Engineer: Which surface of the target does the binder cover?

Analyst: The target is an Actinomycetes transcriptional regulator with an XRE-family HTH domain. The binder's two helices cover a largely nonpolar helical surface and neighbouring loops, one rich in proline. All structures and binding outcomes here are computed rather than measured.

Engineer: The target sequence is: MPKLTLVPRTPRPPARPAPLLRDAVGAVLRAERSAQHRTLADVADAARVSLPHLSEVERGRKEPSSEVLAAICTALDLTLADLLRRTASHVAETTTAPAAPRTAPRVSLSLAA

The starting 63-residue minibinder is: SSKKEELKEEAFEAKMEIMRLLMKRYAEEGLSPEELIEKYEEIEKEFYDTIFDAMQDELDELD

The two are predicted to dock like this:
């Protein structure tokens, strides 16, 4: 097994993937729901979306349709302009604190030279 | 109305700020020019097809 790392490689970036817009939007929606002390079930019911769908939107796993996004924001009493401003703030926070992970990078399996 | 235009301007400014921050982050992570173009197009599509489309309904209620 020790033959796997004969040539150092620039490691792949740590597990700090660049944020997607839907990740930031989802985080803002979840933060607002939590600030209102509401459950996924309560907000999903008010927005007339399924609980799993709301969960995936909050986690950035799905891109909601404009109708679904509007319904969620209405259920949270959150305007789209305010959503965007909070999203900009969220992105700014994640870009001003670059990851300095302690995790070991993956080792190249190349046996060059 | 000027209220509608003010809200549109605020939303566009927020979009521009988000886009600048995300593109800077992707470039710092070493995405190729093709990958950066892909990210830009994906994010722009999400802004207009999802967020601004939803926002239009809000603007219509300000009449």
């Amino acid at each position: 097994m020790p033959k796997l790392t004969l040539v150092p490689r620039t490691p792949r970036p740590p597990a700090r993937p660049a944020p997607l817009l839907r990740d930031a939007v989802g985080a803002v929606l979840r933060a607002e729901r939590s600030a209102q002390h509401r459950t996924l079930a309560d907000v999903a019911d008010a927005a007339r979306v399924s609980l799993p769908h709301l969960s995936e939107v909050e986690r950035g796993r799905k891109e909601p349709s404009s109708e679904v996004l509007a319904a969620i924001c209405t259920a949270l009493d959150l305007t789209l302009a305010d959503l965007l401003r909070r999203t900009a703030s969220h992105v700014a926070e994640t870009t001003t604190a670059p990851a300095a992970p302690r995790t070991a990078p993956r080792v190249s399996l190349s046996l060059a030279a | 109305s000027s209220k509608k235009e003010e809200l549109k301007e605020e939303a566009f400014e927020a979009k521009m700020e988000i886009m600048r921050l995300l593109m800077k982050r992707y470039a710092e992570e070493g995405l190729s020019p093709e990958e950066l173009i892909e990210k830009y197009e994906e994010i722009e599509k999400e802004f207009y097809d999802t967020i601004f489309d939803a926002m239009q309904d809000e603007l219509d209620e300000l009449d």

What does E29→M do in the binder's first helix?

Analyst: Predicted binding is improved, making this the working design. Glutamate touches target A18 and hydrogen-bonds to its backbone. Methionine gives up that bond but lies against both A18 and P19, so a nonpolar side chain probably suits this target loop.

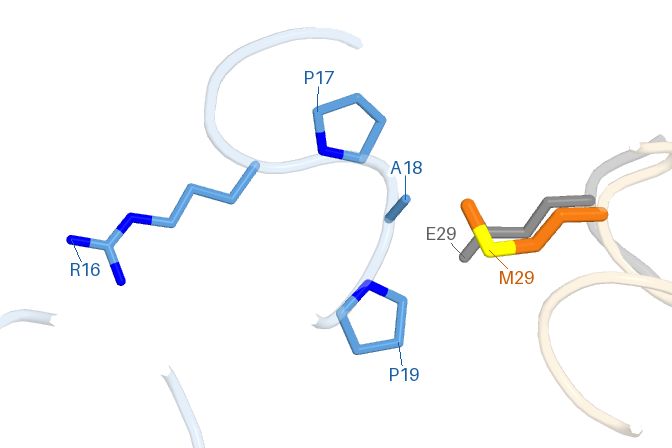
E29→M beside target R16 to P19, with the old side chain gray, the new one orange and target residues blue. Here and below, any dashes link polar atoms that lie close in one sampled model; the description keeps to bonds found in a majority of the models.

Engineer: What about I18→G in the first helix with A54→K in the second?

Analyst: That variant ranks far worse and binds in a different modelled pose. Glycine loses nearly all of isoleucine's contact with target T87 and A88. Lysine meets target E63, P64 and S66, leaving A70 and L80, which alanine touched. Either mutation could be responsible.

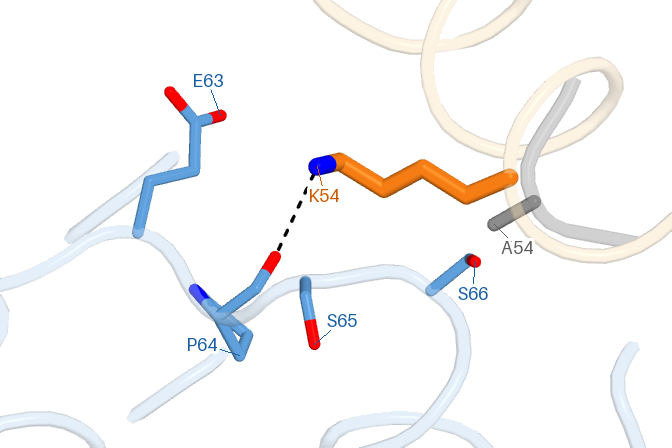
A54→K, superimposed, with target E63 to S66.

Engineer: And D49→Q with E58→D, both in the second helix?

Analyst: Predicted binding is reduced. Position 49 only grazes target S66 either way. Binder E58 contacts target T79 and L80 and hydrogen-bonds to the L80 backbone, whereas aspartate, one carbon shorter, hardly reaches L80. Lost reach is a plausible cause, though the mutations are not separated.

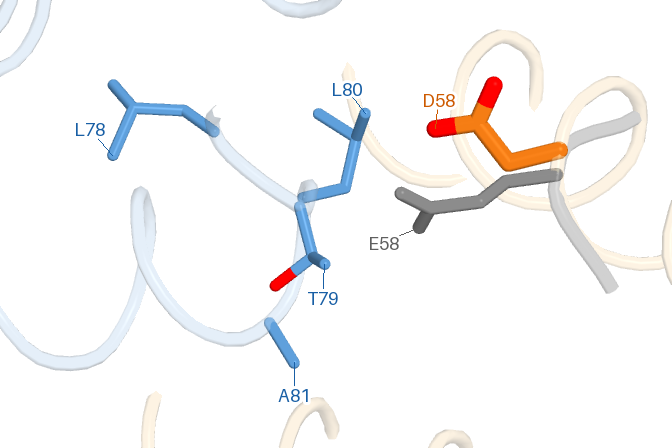
E58→D beside target L78 to A81.

Engineer: How does D53→Q fare on the same helix?

Analyst: It ranks about the same and is not kept. Glutamine still touches target S66, losing both the hydrogen bond to it and aspartate's like-charge approach to target E67. Those effects may cancel.

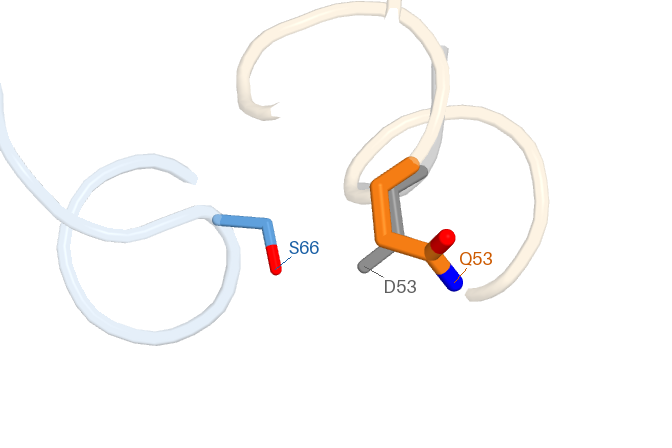
D53→Q beside target S66.

Engineer: What happens with Y26→L in the first helix?

Analyst: Predicted binding is greatly reduced. Tyrosine rests against target A18 and P19 and hydrogen-bonds to the P19 backbone. Leucine, lacking a hydroxyl, touches target L20 instead, and binder L22, R25 and M29 lose loop contacts too. Tyrosine appears to anchor this region.

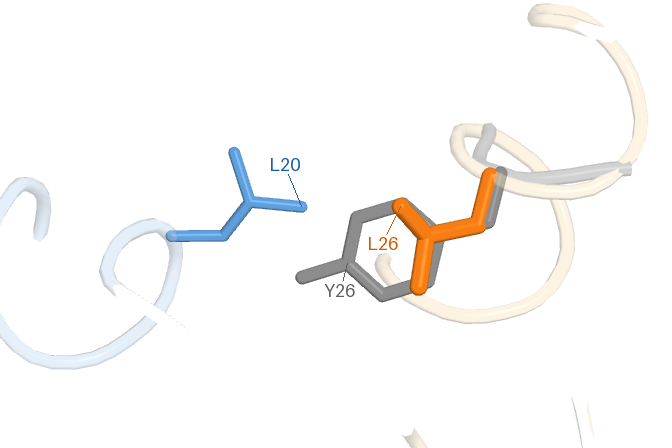
Y26→L, superimposed, with target L20.

Engineer: And I51→R in the second helix?

Analyst: It ranks far worse. Isoleucine sits against target L69 and L84, while arginine meets S66. The pose shifts, and binder F47 loses target L84. The leucine patch probably accommodates a charge poorly.

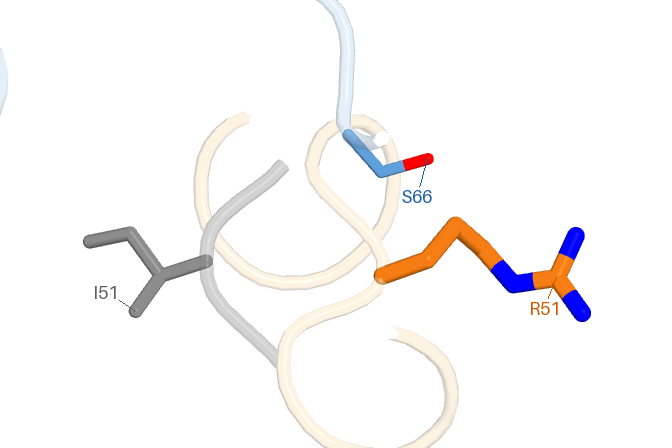
I51→R, superimposed, with target S66.

Engineer: What of A14→N with L22→R, along the first helix?

Analyst: This pair ranks far worse. Alanine touched target L84, and leucine target P19 and V91. The variant cannot be placed reliably, so its contacts are unknown. Polar groups may disrupt this nonpolar face, but neither mutation can be singled out.

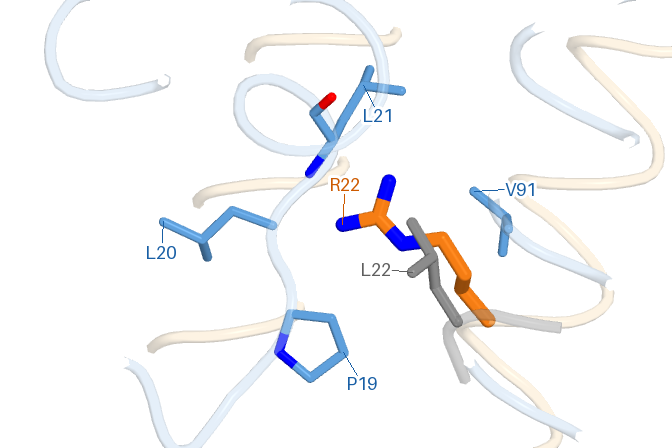
L22→R laid onto the earlier pose, with target P19, L20, L21 and V91.

Engineer: How about I43→L with K45→R, in the second helix?

Analyst: Predicted binding is improved, and both join the working design. Leucine keeps isoleucine's contact with target L21. Arginine forms a salt bridge with target E63, where lysine had no lasting partner. The gain could come from charge pairing, leucine's shape or both.

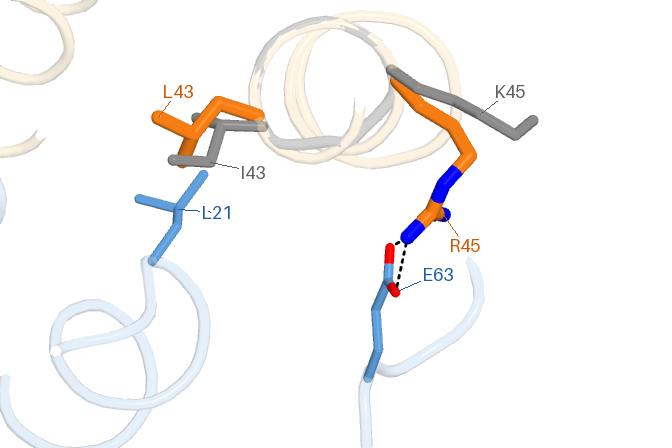
I43→L and K45→R with target L21 and E63.

Engineer: What does reversing a first-helix charge with E17→K do?

Analyst: It leaves predicted binding essentially unchanged, and E17 stays. Both side chains lean on target A88, probably through their carbon stems, which would explain the indifference to charge.

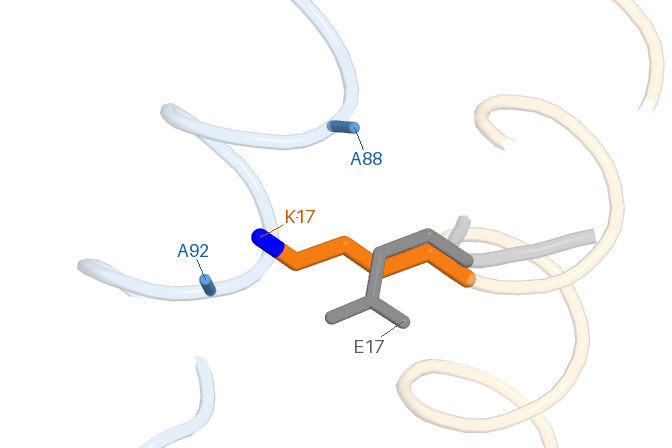
E17→K near target A88 and A92.

Engineer: And M29→S with F47→M, one on each helix?

Analyst: The variant ranks worse. Serine loses methionine's contact with target A18. At 47, phenylalanine spans target L21 and L84, while methionine reaches only L21. Both mutations shrink nonpolar coverage, so either may contribute.

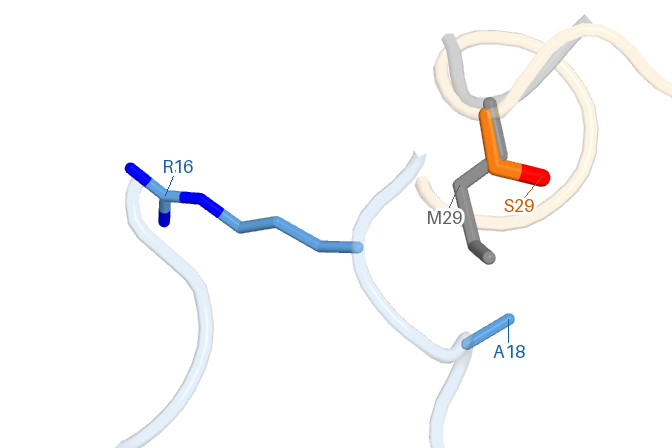
M29→S, superimposed, with target R16 and A18.

Engineer: What comes of L7→I with L22→F, in the first helix?

Analyst: The ranking is about the same, and the pair is not adopted. Either residue at 7 only skims target A81. Phenylalanine at 22 keeps target L21 and V91 and swaps P19 for L20, apparently an even trade.

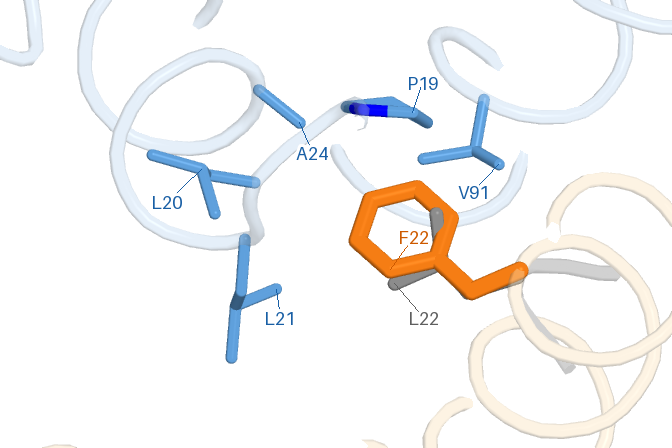
L22→F among target P19, L20, L21, A24 and V91.

Engineer: And T50→W with E58→Y, in the second?

Analyst: Predicted binding is sharply reduced. Threonine hydrogen-bonds to target E63 and touches L69. Tryptophan loses that bond while spreading onto target residues including L21, R22 and V25. Tyrosine keeps target T79 but loses glutamate's backbone bond to L80. Binder F47 and D53 also lose interactions, so the added bulk may cost more than it supplies.

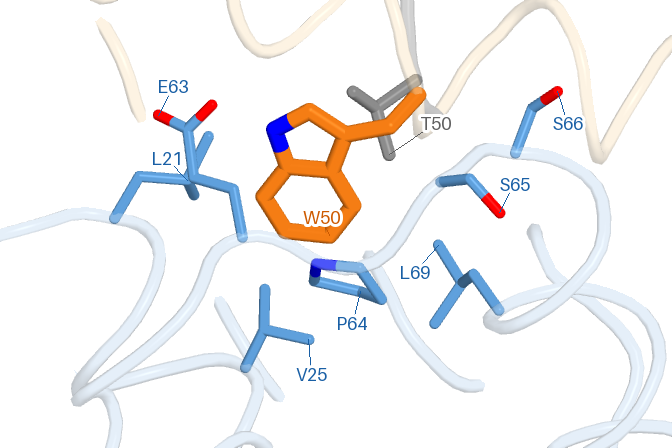
T50→W with target L21, V25, E63 to S66 and L69.

Engineer: What about L7→I with L31→F, the latter in the binder's loop?

Analyst: This ranks better, and both are carried forward. Position 7 still only brushes target A81. Phenylalanine reaches target A18, whereas leucine had no consistent contact. The ring is the likelier contributor, although it is not tested alone.

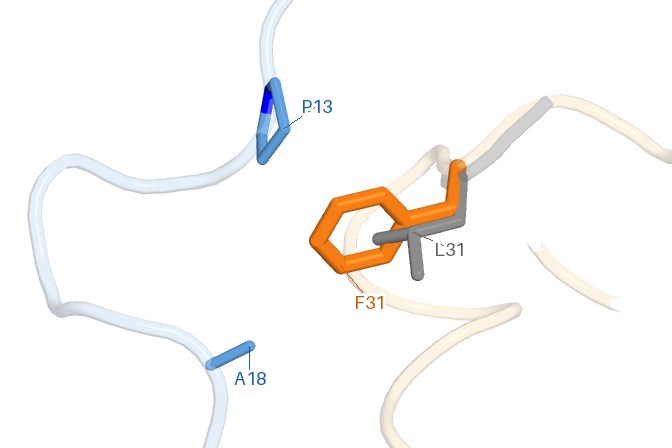
L31→F near target P13 and A18.

Engineer: How do I51→W and D53→S do together?

Analyst: They rank worse. Tryptophan retains target L69 and L84 and adds V25, L80 and L83, while serine loses aspartate's hydrogen bond to target S66. Glutamine lost that bond without penalty, which casts suspicion on tryptophan's bulk, but serine also gives up most of the S66 contact.

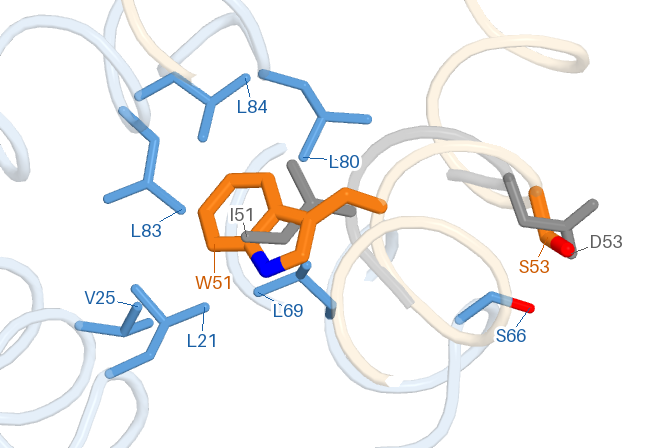
I51→W and D53→S with target V25, S66, L69, L80, L83 and L84.

Engineer: And I7→V?

Analyst: Predicted binding is about unchanged, so isoleucine stays. Both residues scarcely meet target A81, suggesting that one carbon matters little at this edge.

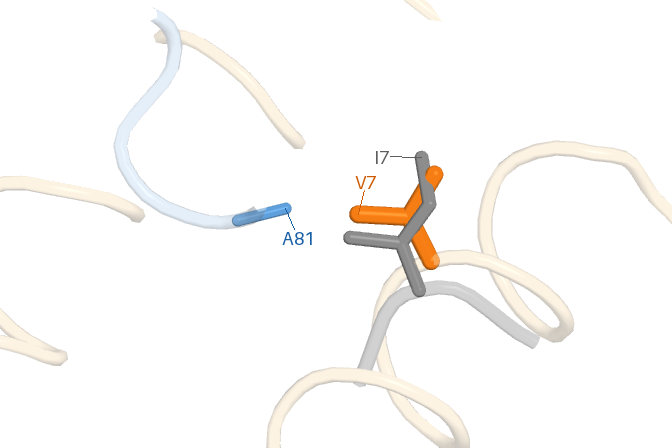
I7→V near target A81.

Engineer: What about M29→Q with A54→K?

Analyst: The variant ranks far worse. Glutamine touches target R16 in place of methionine's P14, A18 and P19. Lysine keeps alanine's partners, target S66, A70 and L80, but nearby binder T50 and D53 lose contacts. Both variants containing A54→K fare badly, hinting that a long, charged residue fits poorly there, though neither isolates it.

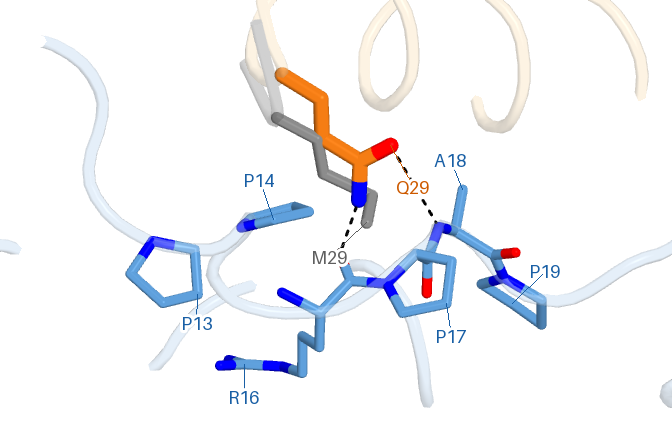
M29→Q with target P13, P14 and R16 to P19.

Engineer: And M29→E on its own?

Analyst: Predicted binding is reduced, so methionine stays. Its contacts with target P14, A18 and P19 give way to glancing ones with R16, P17 and A18. This reversal supports the inference that the loop prefers a nonpolar partner here.

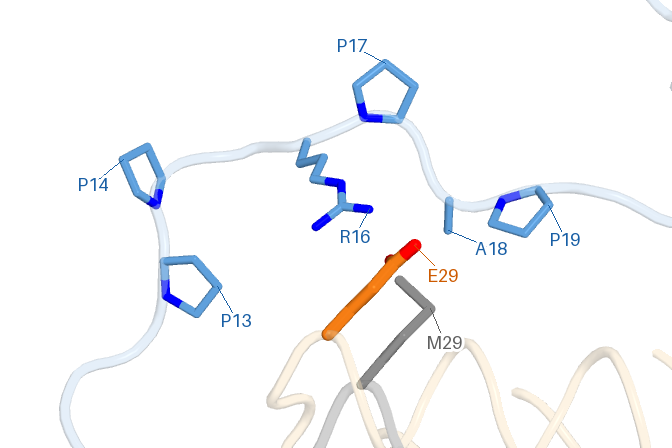
M29→E with target P13, P14 and R16 to P19.

Engineer: Which design ranks best overall?

Analyst: The one carrying L7→I, E29→M, L31→F, I43→L and K45→R. It ranks far better than the start, and its interface is predicted with confidence, although the salt bridge from binder R45 is not among its contacts. Its sequence is: SSKKEEIKEEAFEAKMEIMRLLMKRYAEMGFSPEELIEKYEELEREFYDTIFDAMQDELDELD

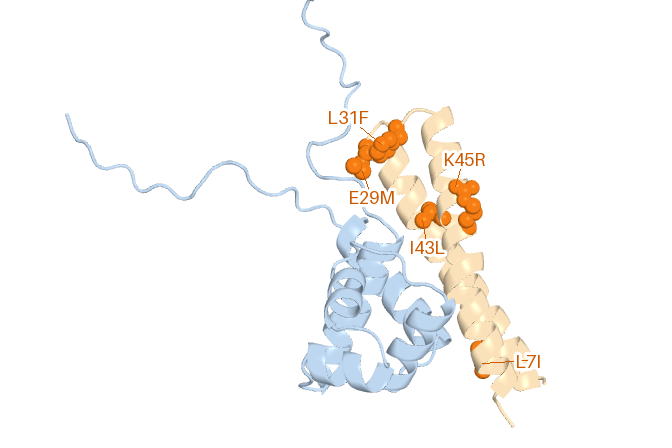
The final complex, with the target pale blue, the binder pale orange and side chains that differ from the start as orange spheres.

Engineer: So what does this target want from a binder?

Analyst: The predictions favor a nonpolar core of moderate bulk. Binder L43, F47 and I51 cover target L21, L69 and L84, while binder I18 and L22 meet the helix bearing target T87, A88 and V91. Small alanines sit at binder positions 14 and 54. Along the target's proline-rich loop, they favor binder Y26 with its backbone hydrogen bond, methionine at 29 and probably phenylalanine at 31. Binder E58 appears to need its length to reach the backbone of target L80, and binder T50 offers a compact hydrogen-bonding partner for target E63.

Binder positions 7 and 17 tolerate the mutations tried, and 53 accepts glutamine. The predictions disfavor leucine at 26, glutamate at 29 and arginine at 51. Paired mutations suggest, less certainly, avoiding glycine at 18, polar or charged residues at 14, 22 and 54, and tryptophan at 50 or 51, even though it touches more of the target.